# Substitutions in a minibinder for a DUF5076 protein

The target is a DUF5076 domain-containing protein from Rhodoblastus.

Target sequence: MSHEKIELSVPPDVEEHGGAEILRLFICNGALTLSMQRAFEQPDMWGRLLAELAMQVAQVYAQETEMSAGEALAELRVALEAGLDRVSFEPPPIN

Starting binder sequence: STYTITIRLRPMSPEEFEESVEEAARVADRLYPDDPELAERVKRRVERSLRENGFVAEPTITKN

Backbone model:
Amino acid sequence: MSHEKIELSVPPDVEEHGGAEILRLFICNGALTLSMQRAFEQPDMWGRLLAELAMQVAQVYAQETEMSAGEALAELRVALEAGLDRVSFEPPPIN
Amino acid sequence: STYTITIRLRPMSPEEFEESVEEAARVADRLYPDDPELAERVKRRVERSLRENGFVAEPTITKN
């Protein structure tokens, strides 16, 4: 059985100027599989990155569906904050 | 360090579904106290999404 890996293209700006990949995400065998590195000294920079990503996701839904960007962001924000409210601080085992 | 994280997704139990809907409702009301129509639309859409595609995330992390 062939195991095909489907990757998004490298953004043109990274092709031209170089850059560091800090996060890769795949849907793999019914799971979310990701590779990441600690790209920032402090976690607040991750928070700013995640907020920008949330806004860009909302814009994609506004472009591709009948949702407004505001409605898409509201739905995303509620789900994100509800998920964060349920976080346990017992991290999963490290193998 | 580089980390590999696999997040397995399993269906919610009925109890987990009810808890997730309640939490989302509380958050929607907290975030949008001045726009109750928006909050209600979000609650309905999220409940439908949880009913159809709700999952519990089960992460495993490996440090490389």

All structures and outcomes here come from computation, not from laboratory measurement.

## E23Y/V42A

What happens with a tyrosine in the binder's first helix and an alanine in its second? E23Y/V42A ranks worse, so the starting binder remains the parent sequence. Tyr23 meets the same target residues as Glu23 (Ala82, Asp85 and Arg86) without bringing a negative charge near Asp85. Binder Val42 covers Ala74, Glu75 and Val78 on a target helix, whereas alanine reaches only Ala74. That lost packing may outweigh any relief from repulsion.

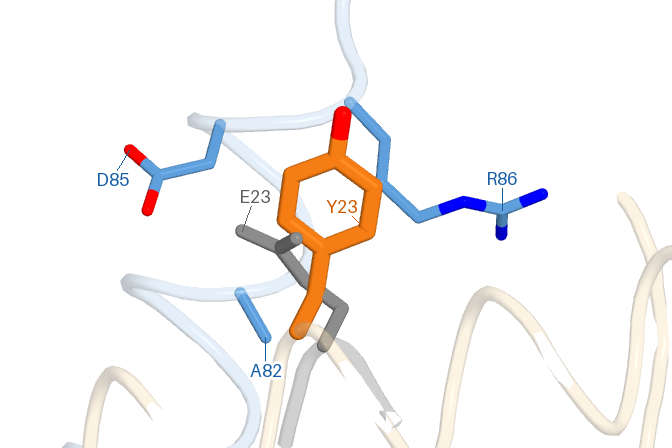
E23Y, with the old side chain in gray, the new one in orange, and target Ala82, Asp85 and Arg86 in blue. These views use one predicted model apiece and draw its polar contacts as dashes; only those that persist from model to model count as bonds in the text.

## T4A/L31Y

How does the binder respond to T4A/L31Y? This candidate ranks far worse and is dropped. Binder Leu31, in the first helix, rests against target Arg77, Val78 and Glu81, and the bulkier tyrosine loses hydrophobic Val78. Since Thr4 in the binder's first strand only grazes the target, L31Y is the likelier cause.

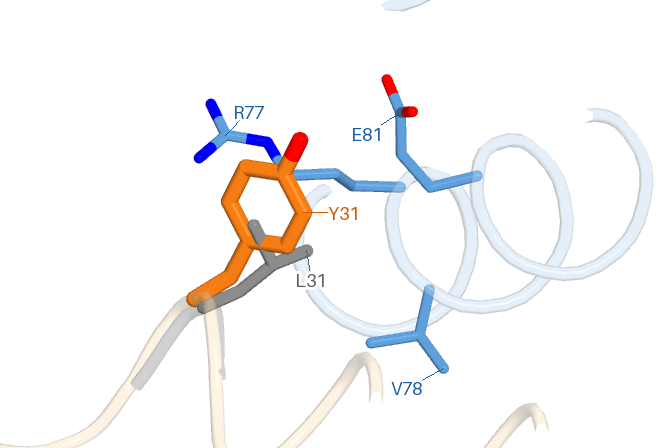
L31Y beside target Arg77, Val78 and Glu81.

## S13D/E23R

What comes of the charge changes in S13D/E23R? The pair ranks better and becomes the parent sequence. Binder position 13 lies in a loop with no lasting target contact before or after. Arg23 stays against target Ala82 and Arg86, and removing the acid beside target Asp85 plausibly helps. The contacts explain this only partly, because Arg23 now sits near the positive Arg86, which also loses its salt bridge to binder Glu19.

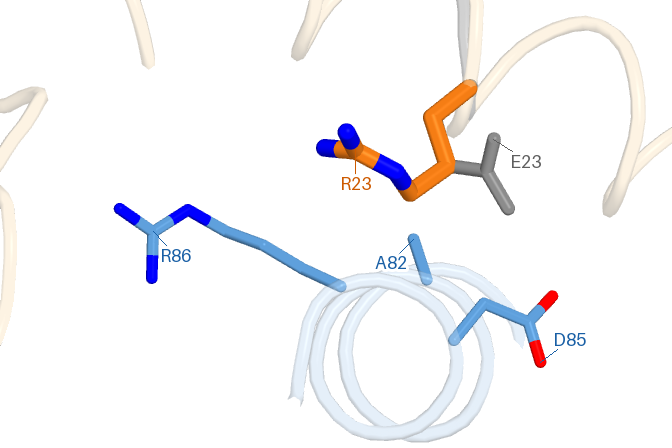
E23R with target Ala82, Asp85 and Arg86.

## Y3E/L9T/R23S/L31E

Where does Y3E/L9T/R23S/L31E stand against the parent sequence? It ranks far worse and is set aside. In the binder's first strand, Glu3 keeps the backbone hydrogen bond to target Met36, and Thr9 adds a bond to the backbone of target Gly30. In the helix, however, Ser23 hardly reaches the target. Binder Glu31 forms a salt bridge with target Arg77 but leaves Val78 and lies near the like-charged Glu81, probably a poor exchange for leucine's packing.

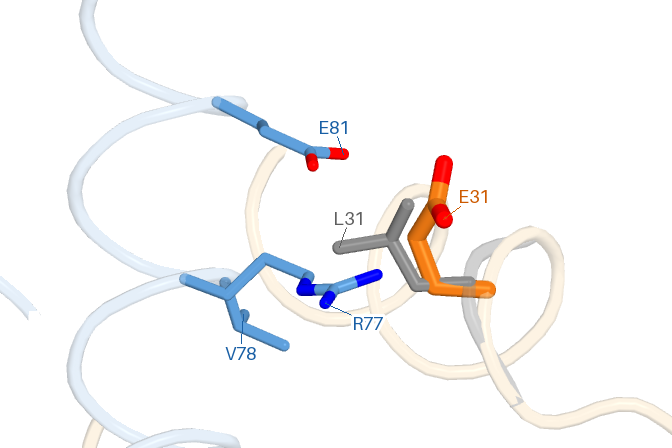
L31E among target Arg77, Val78 and Glu81.

## V27P/V56L

What follows when V27P/V56L replaces two binder valines? The result ranks far worse, and both valines stay. Pro27 still meets target Val78, Glu81 and Ala82, while position 56 in the second strand loses only a faint touch on target Arg86. The contacts explain little, but proline lacks a backbone amide hydrogen and may disturb the binder's first helix.

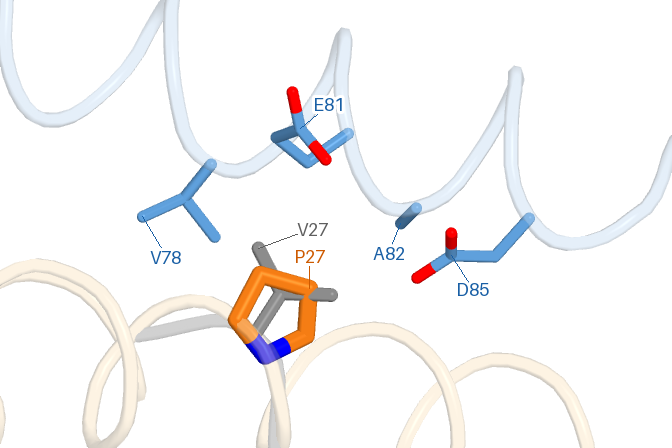
V27P facing target Val78, Glu81, Ala82 and Asp85.

## A28Y/L38V

How does A28Y/L38V, which enlarges one side chain and shrinks another, fare? It ranks far worse and is discarded. In the parent sequence, Ala28 of the first helix sits against target Val78, and Leu38 of the second against target Ala74. The candidate cannot be placed reliably on the target, so its contacts are unknown. One possibility is that tyrosine cannot fit the space alanine occupies.

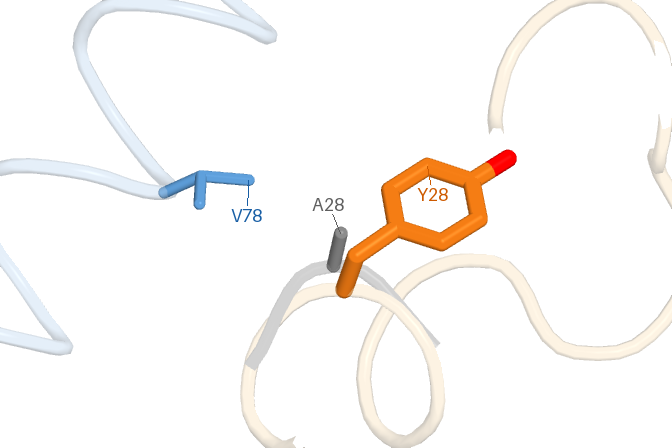
A28Y shown with target Val78.

## I7Y/R30Y

What do the two tyrosines of I7Y/R30Y do? Together they rank far worse, and neither is kept. Binder Tyr7 preserves isoleucine's backbone pairing and side-chain contact with target Leu32. In the first helix, Tyr30 gives up arginine's salt bridge to target Asp85 and finds no steady partner. The lost charge pair may matter, though a cost from the ring at position 7 cannot be excluded.

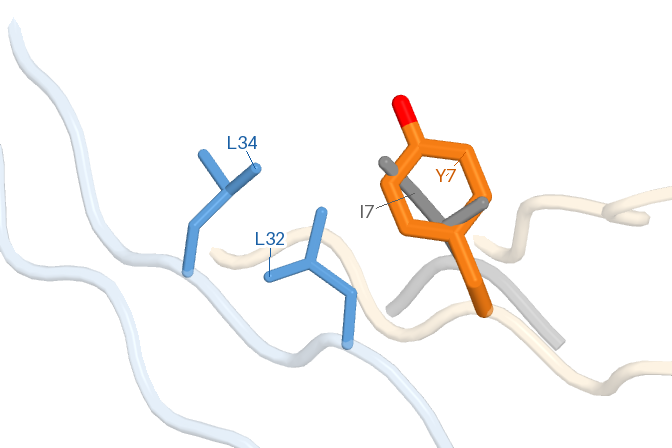
I7Y next to target Leu32 and Leu34.

## L9F/V42I

Does the extra hydrophobic bulk of L9F/V42I change anything? The candidate ranks about the same, and the parent sequence stands. Binder Phe9 leans on target Leu32, which leucine only brushes, and Ile42 covers the same target residues as valine: Ala74, Glu75 and Val78. Position 42 appears to tolerate a slightly larger branched side chain.

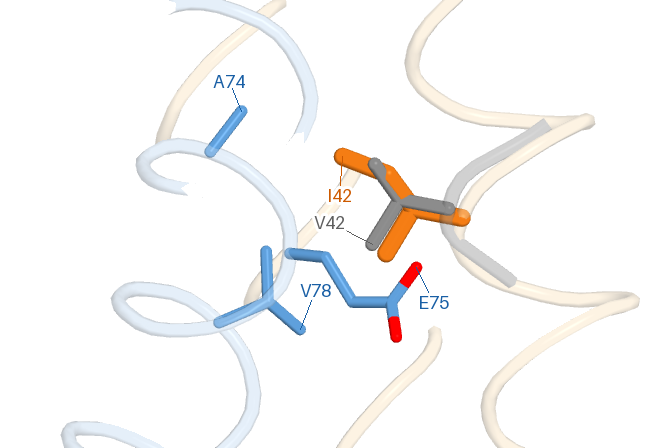
V42I against target Ala74, Glu75 and Val78.

## I7F/R45N

What is the effect of I7F/R45N? This pair ranks worse and is not carried forward. Binder Phe7 keeps its hold on target Leu32 and also reaches Leu34. In the second helix, Asn45 replaces arginine's salt bridge to target Glu75 with a hydrogen bond and loses target Met67. The added strand contact may not make up for arginine's reach and charge.

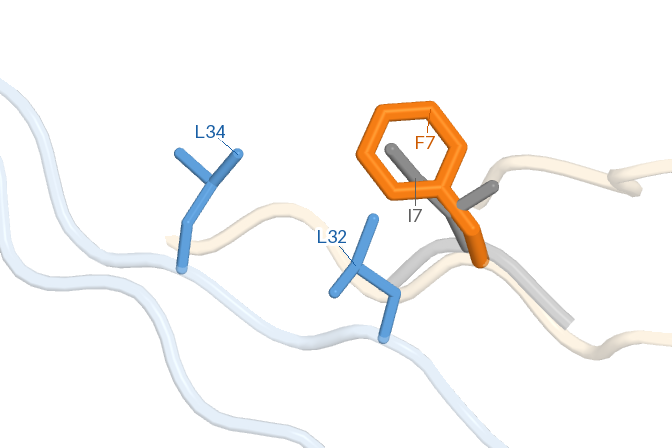
I7F alongside target Leu32 and Leu34.

## I5V/A24V

How do the two new valines of I5V/A24V compare? They rank better, and both enter the parent sequence. Binder Val5 retains its backbone bond and packing with target Leu34 but no longer reaches Met36. Val24, like alanine, only skims target Val78 and Ala82. The gains appear elsewhere: binder Tyr32 meets target Val78, and binder Ile61 pairs its backbone with target Asn95. A small shift in overall fit could be responsible, but neither substitution can be credited alone.

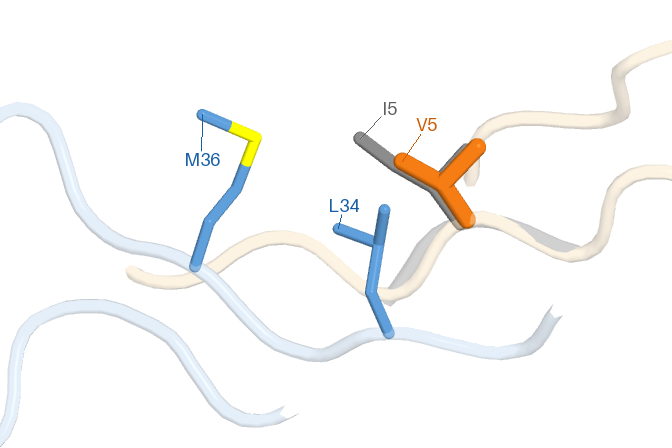
I5V with target Leu34 and Met36.

## V24R/R45E/P59R/I61W

What results from V24R/R45E/P59R/I61W, spread over both helices and the second strand? The candidate ranks far worse and is dropped. Binder Arg24 gains contact with target Val78 while binder Tyr32 loses it. Glu45 turns the salt bridge with target Glu75 into a meeting of like charges. Arg59 and Trp61 lose the grip that proline and isoleucine have on target Pro92, Ile94 and Asn95. Any of these losses could contribute.

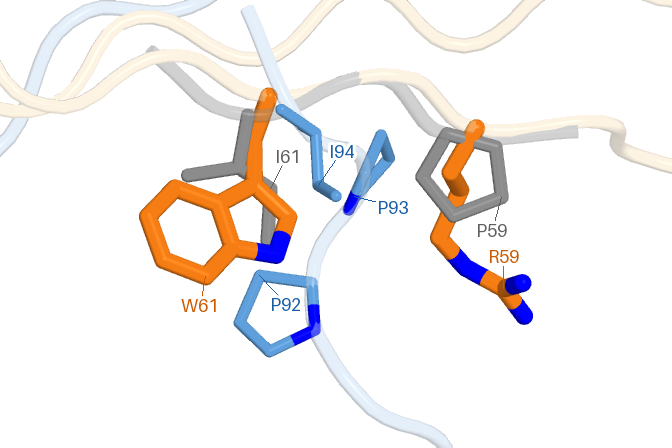
I61W and P59R near target Pro92, Pro93 and Ile94.

## T2M/V46R

Which way does T2M/V46R move the design? It ranks worse, leaving the parent sequence unchanged. Met2, near the binder's N-terminus, settles against target Gln37. In the second helix, Arg46 contacts target Ala79 where valine contacts Glu75, and neighboring binder Arg45 loses target Met67. A long, charged side chain that finds no salt bridge may disrupt the packing here.

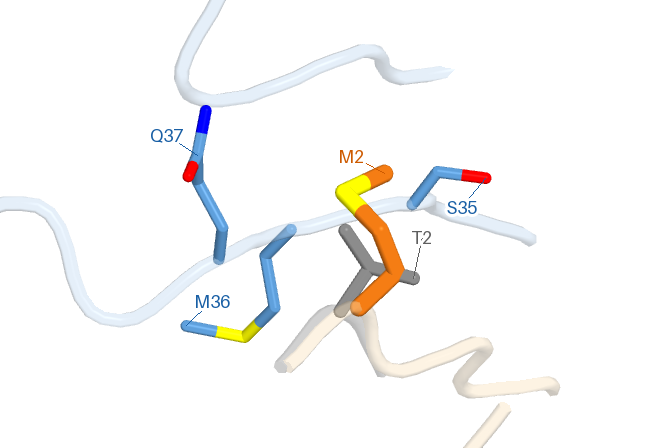
T2M beside target Ser35, Met36 and Gln37.

## R8H/V27Q/V46I/A57M

What does R8H/V27Q/V46I/A57M bring? This candidate ranks better and takes over as the parent sequence. Binder Gln27 leaves target Val78 but keeps Glu81 and Ala82 and hydrogen-bonds to Asp85. Ile46 extends valine's contact with target Glu75 to Val78 and Ala79. Binder Arg26 replaces Arg30 as the salt-bridge partner of target Asp85, and binder Tyr3 gains target Ile94.

His8 and Met57, in the binder's strands, touch the target only lightly. The helix substitutions therefore seem the likelier contributors, putting an amide near acids and more hydrocarbon on a nonpolar patch, although neither is tested alone.

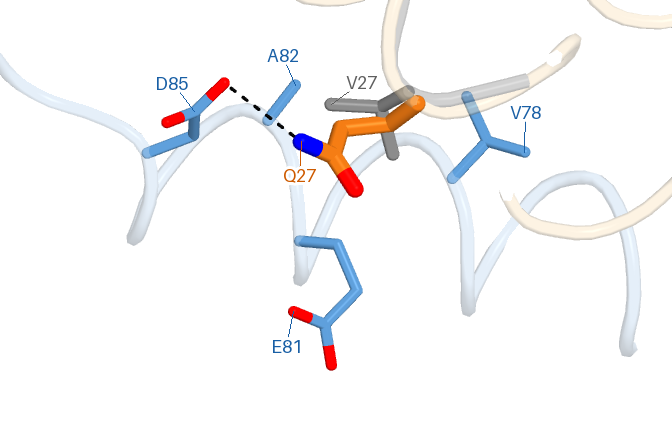
V27Q with target Val78, Glu81, Ala82 and Asp85.

## L9Y/P59Y

How does a tyrosine in each binder strand work out? L9Y/P59Y ranks far worse and is set aside. Tyr9 gains contact with target Ala31 and Leu32, and Tyr59 still meets target Pro92. However, binder Tyr3 loses target Ile94, and binder Ile61 loses a hydrogen bond to target Asn95. Proline's rigid ring may help position the binder against this tail of the target.

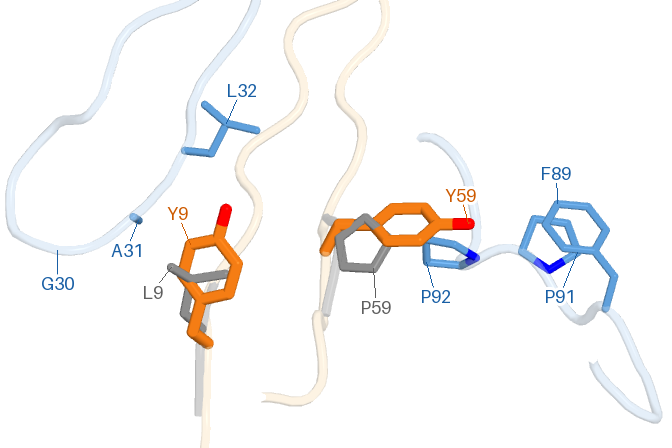
P59Y and L9Y with target residues including Gly30, Ala31, Leu32 and Pro92.

## V5A/P59F

What about V5A/P59F? The pair ranks far worse, so neither is retained. Binder Ala5 keeps its contacts with target Leu34, and Phe59 stays on target Pro92. Binder Tyr3 again loses target Ile94, while Ile61 and Lys63 each lose a hydrogen bond to target Asn95. This recurring loss at the tail supports a role for Pro59, though alanine may also be too small at position 5.

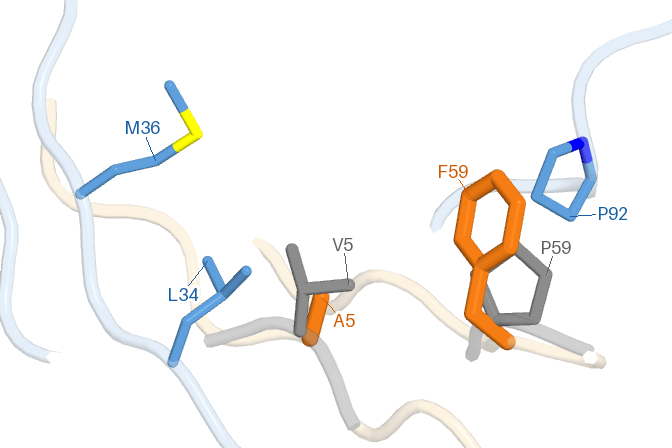
V5A and P59F with target Leu34, Met36 and Pro92.

## L9T/Y32R

How does the binder take the more polar side chains of L9T/Y32R? It ranks worse, and the parent sequence is kept. Thr9, like leucine, only grazes target Gly30. Tyr32, in the loop between the binder's helices, covers target Ala74 and Val78, whereas arginine makes no lasting contact. Nearby, binder Arg30 loses its salt bridge to target Glu81, and Leu31 loses target Arg77 and Glu81. Despite some new contacts elsewhere, this suggests that the tyrosine helps seat the end of the first helix.

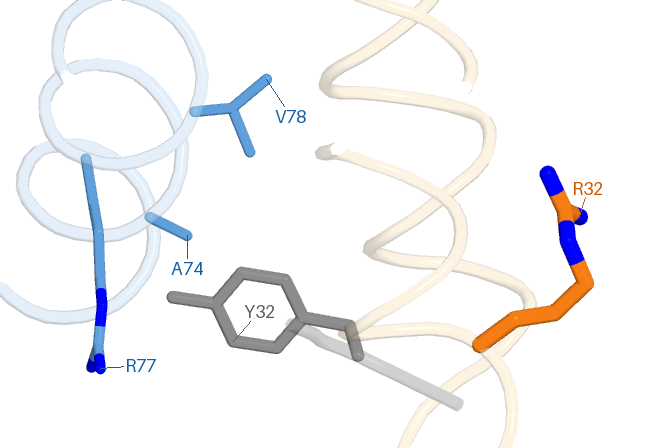
Y32R near target Ala74, Arg77 and Val78.

## T4Q/R23Q/L38Q/V42A

Where do three glutamines and an alanine lead? T4Q/R23Q/L38Q/V42A ranks far worse and is not adopted. Binder Gln4 adds a hydrogen bond to target Ser35, but Gln23 exchanges arginine's contacts with target Ala82 and Asp85 for one with Arg86, and binder Arg26 loses its salt bridge. Gln38 and Ala42 both let go of the target helix around Ala74. Thinner hydrophobic packing is a plausible part of the cost.

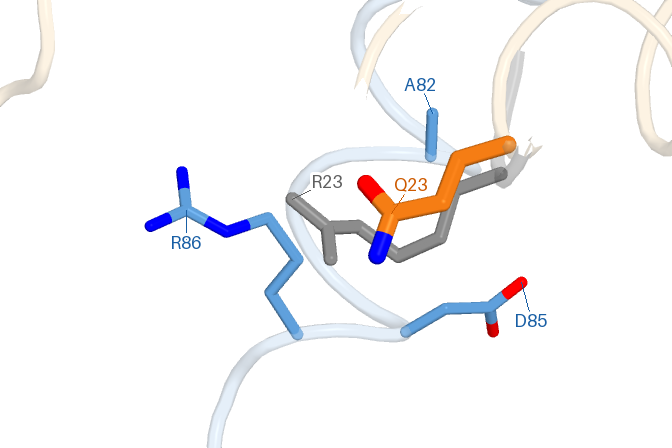
R23Q beside target Ala82, Asp85 and Arg86.

## The design with I5V/R8H/S13D/E23R/A24V/V27Q/V46I/A57M

The best design overall combines S13D/E23R, I5V/A24V and R8H/V27Q/V46I/A57M. It ranks far better than the starting binder, and its interface is predicted with confidence.

Final binder sequence: STYTVTIHLRPMDPEEFEESVERVARQADRLYPDDPELAERVKRRIERSLRENGFVMEPTITKN

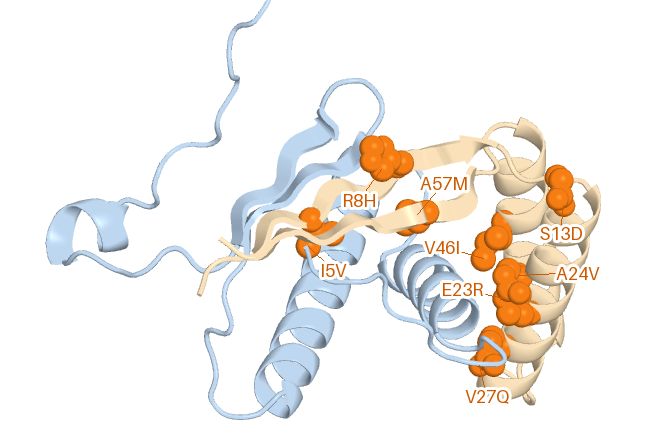
The whole final complex, with the target in pale blue, the binder in pale orange, and side chains that differ from the start as orange spheres.

## What this target wants from a binder

The predictions favor a first strand whose positions 3, 5 and 7 pair through the backbone with target Met36, Leu34 and Leu32, with tyrosine at 3 and branched hydrophobic side chains at 5 and 7. Binder Pro59, Ile61 and the backbone of Lys63 hold the target's tail from Pro92 to Asn95.

Around target Ala74, Val78 and Ala79, they favor close hydrophobic packing from the binder: a small Ala28, an aromatic Tyr32, and aliphatic side chains at 31, 38, 42 and 46. Arginines serve the surrounding acids, with binder positions 26, 30, 41 and 45 pairing with target Asp85, Glu81, Glu71 and Glu75, respectively. Binder Arg23 and Gln27 add hydrogen bonds to the backbone of target Ala82 and to Asp85.

The predictions disfavor binders with acids at 23, 31 or 45, proline at 27, aromatic rings at 7, 28 or 31, arginine at 32 or 46, alanine at 42, or a replacement for Pro59. Because every candidate carries several substitutions, each of these preferences is an inference. A new local contact often accompanies a worse rank, so a substitution is best judged by what happens across the whole interface.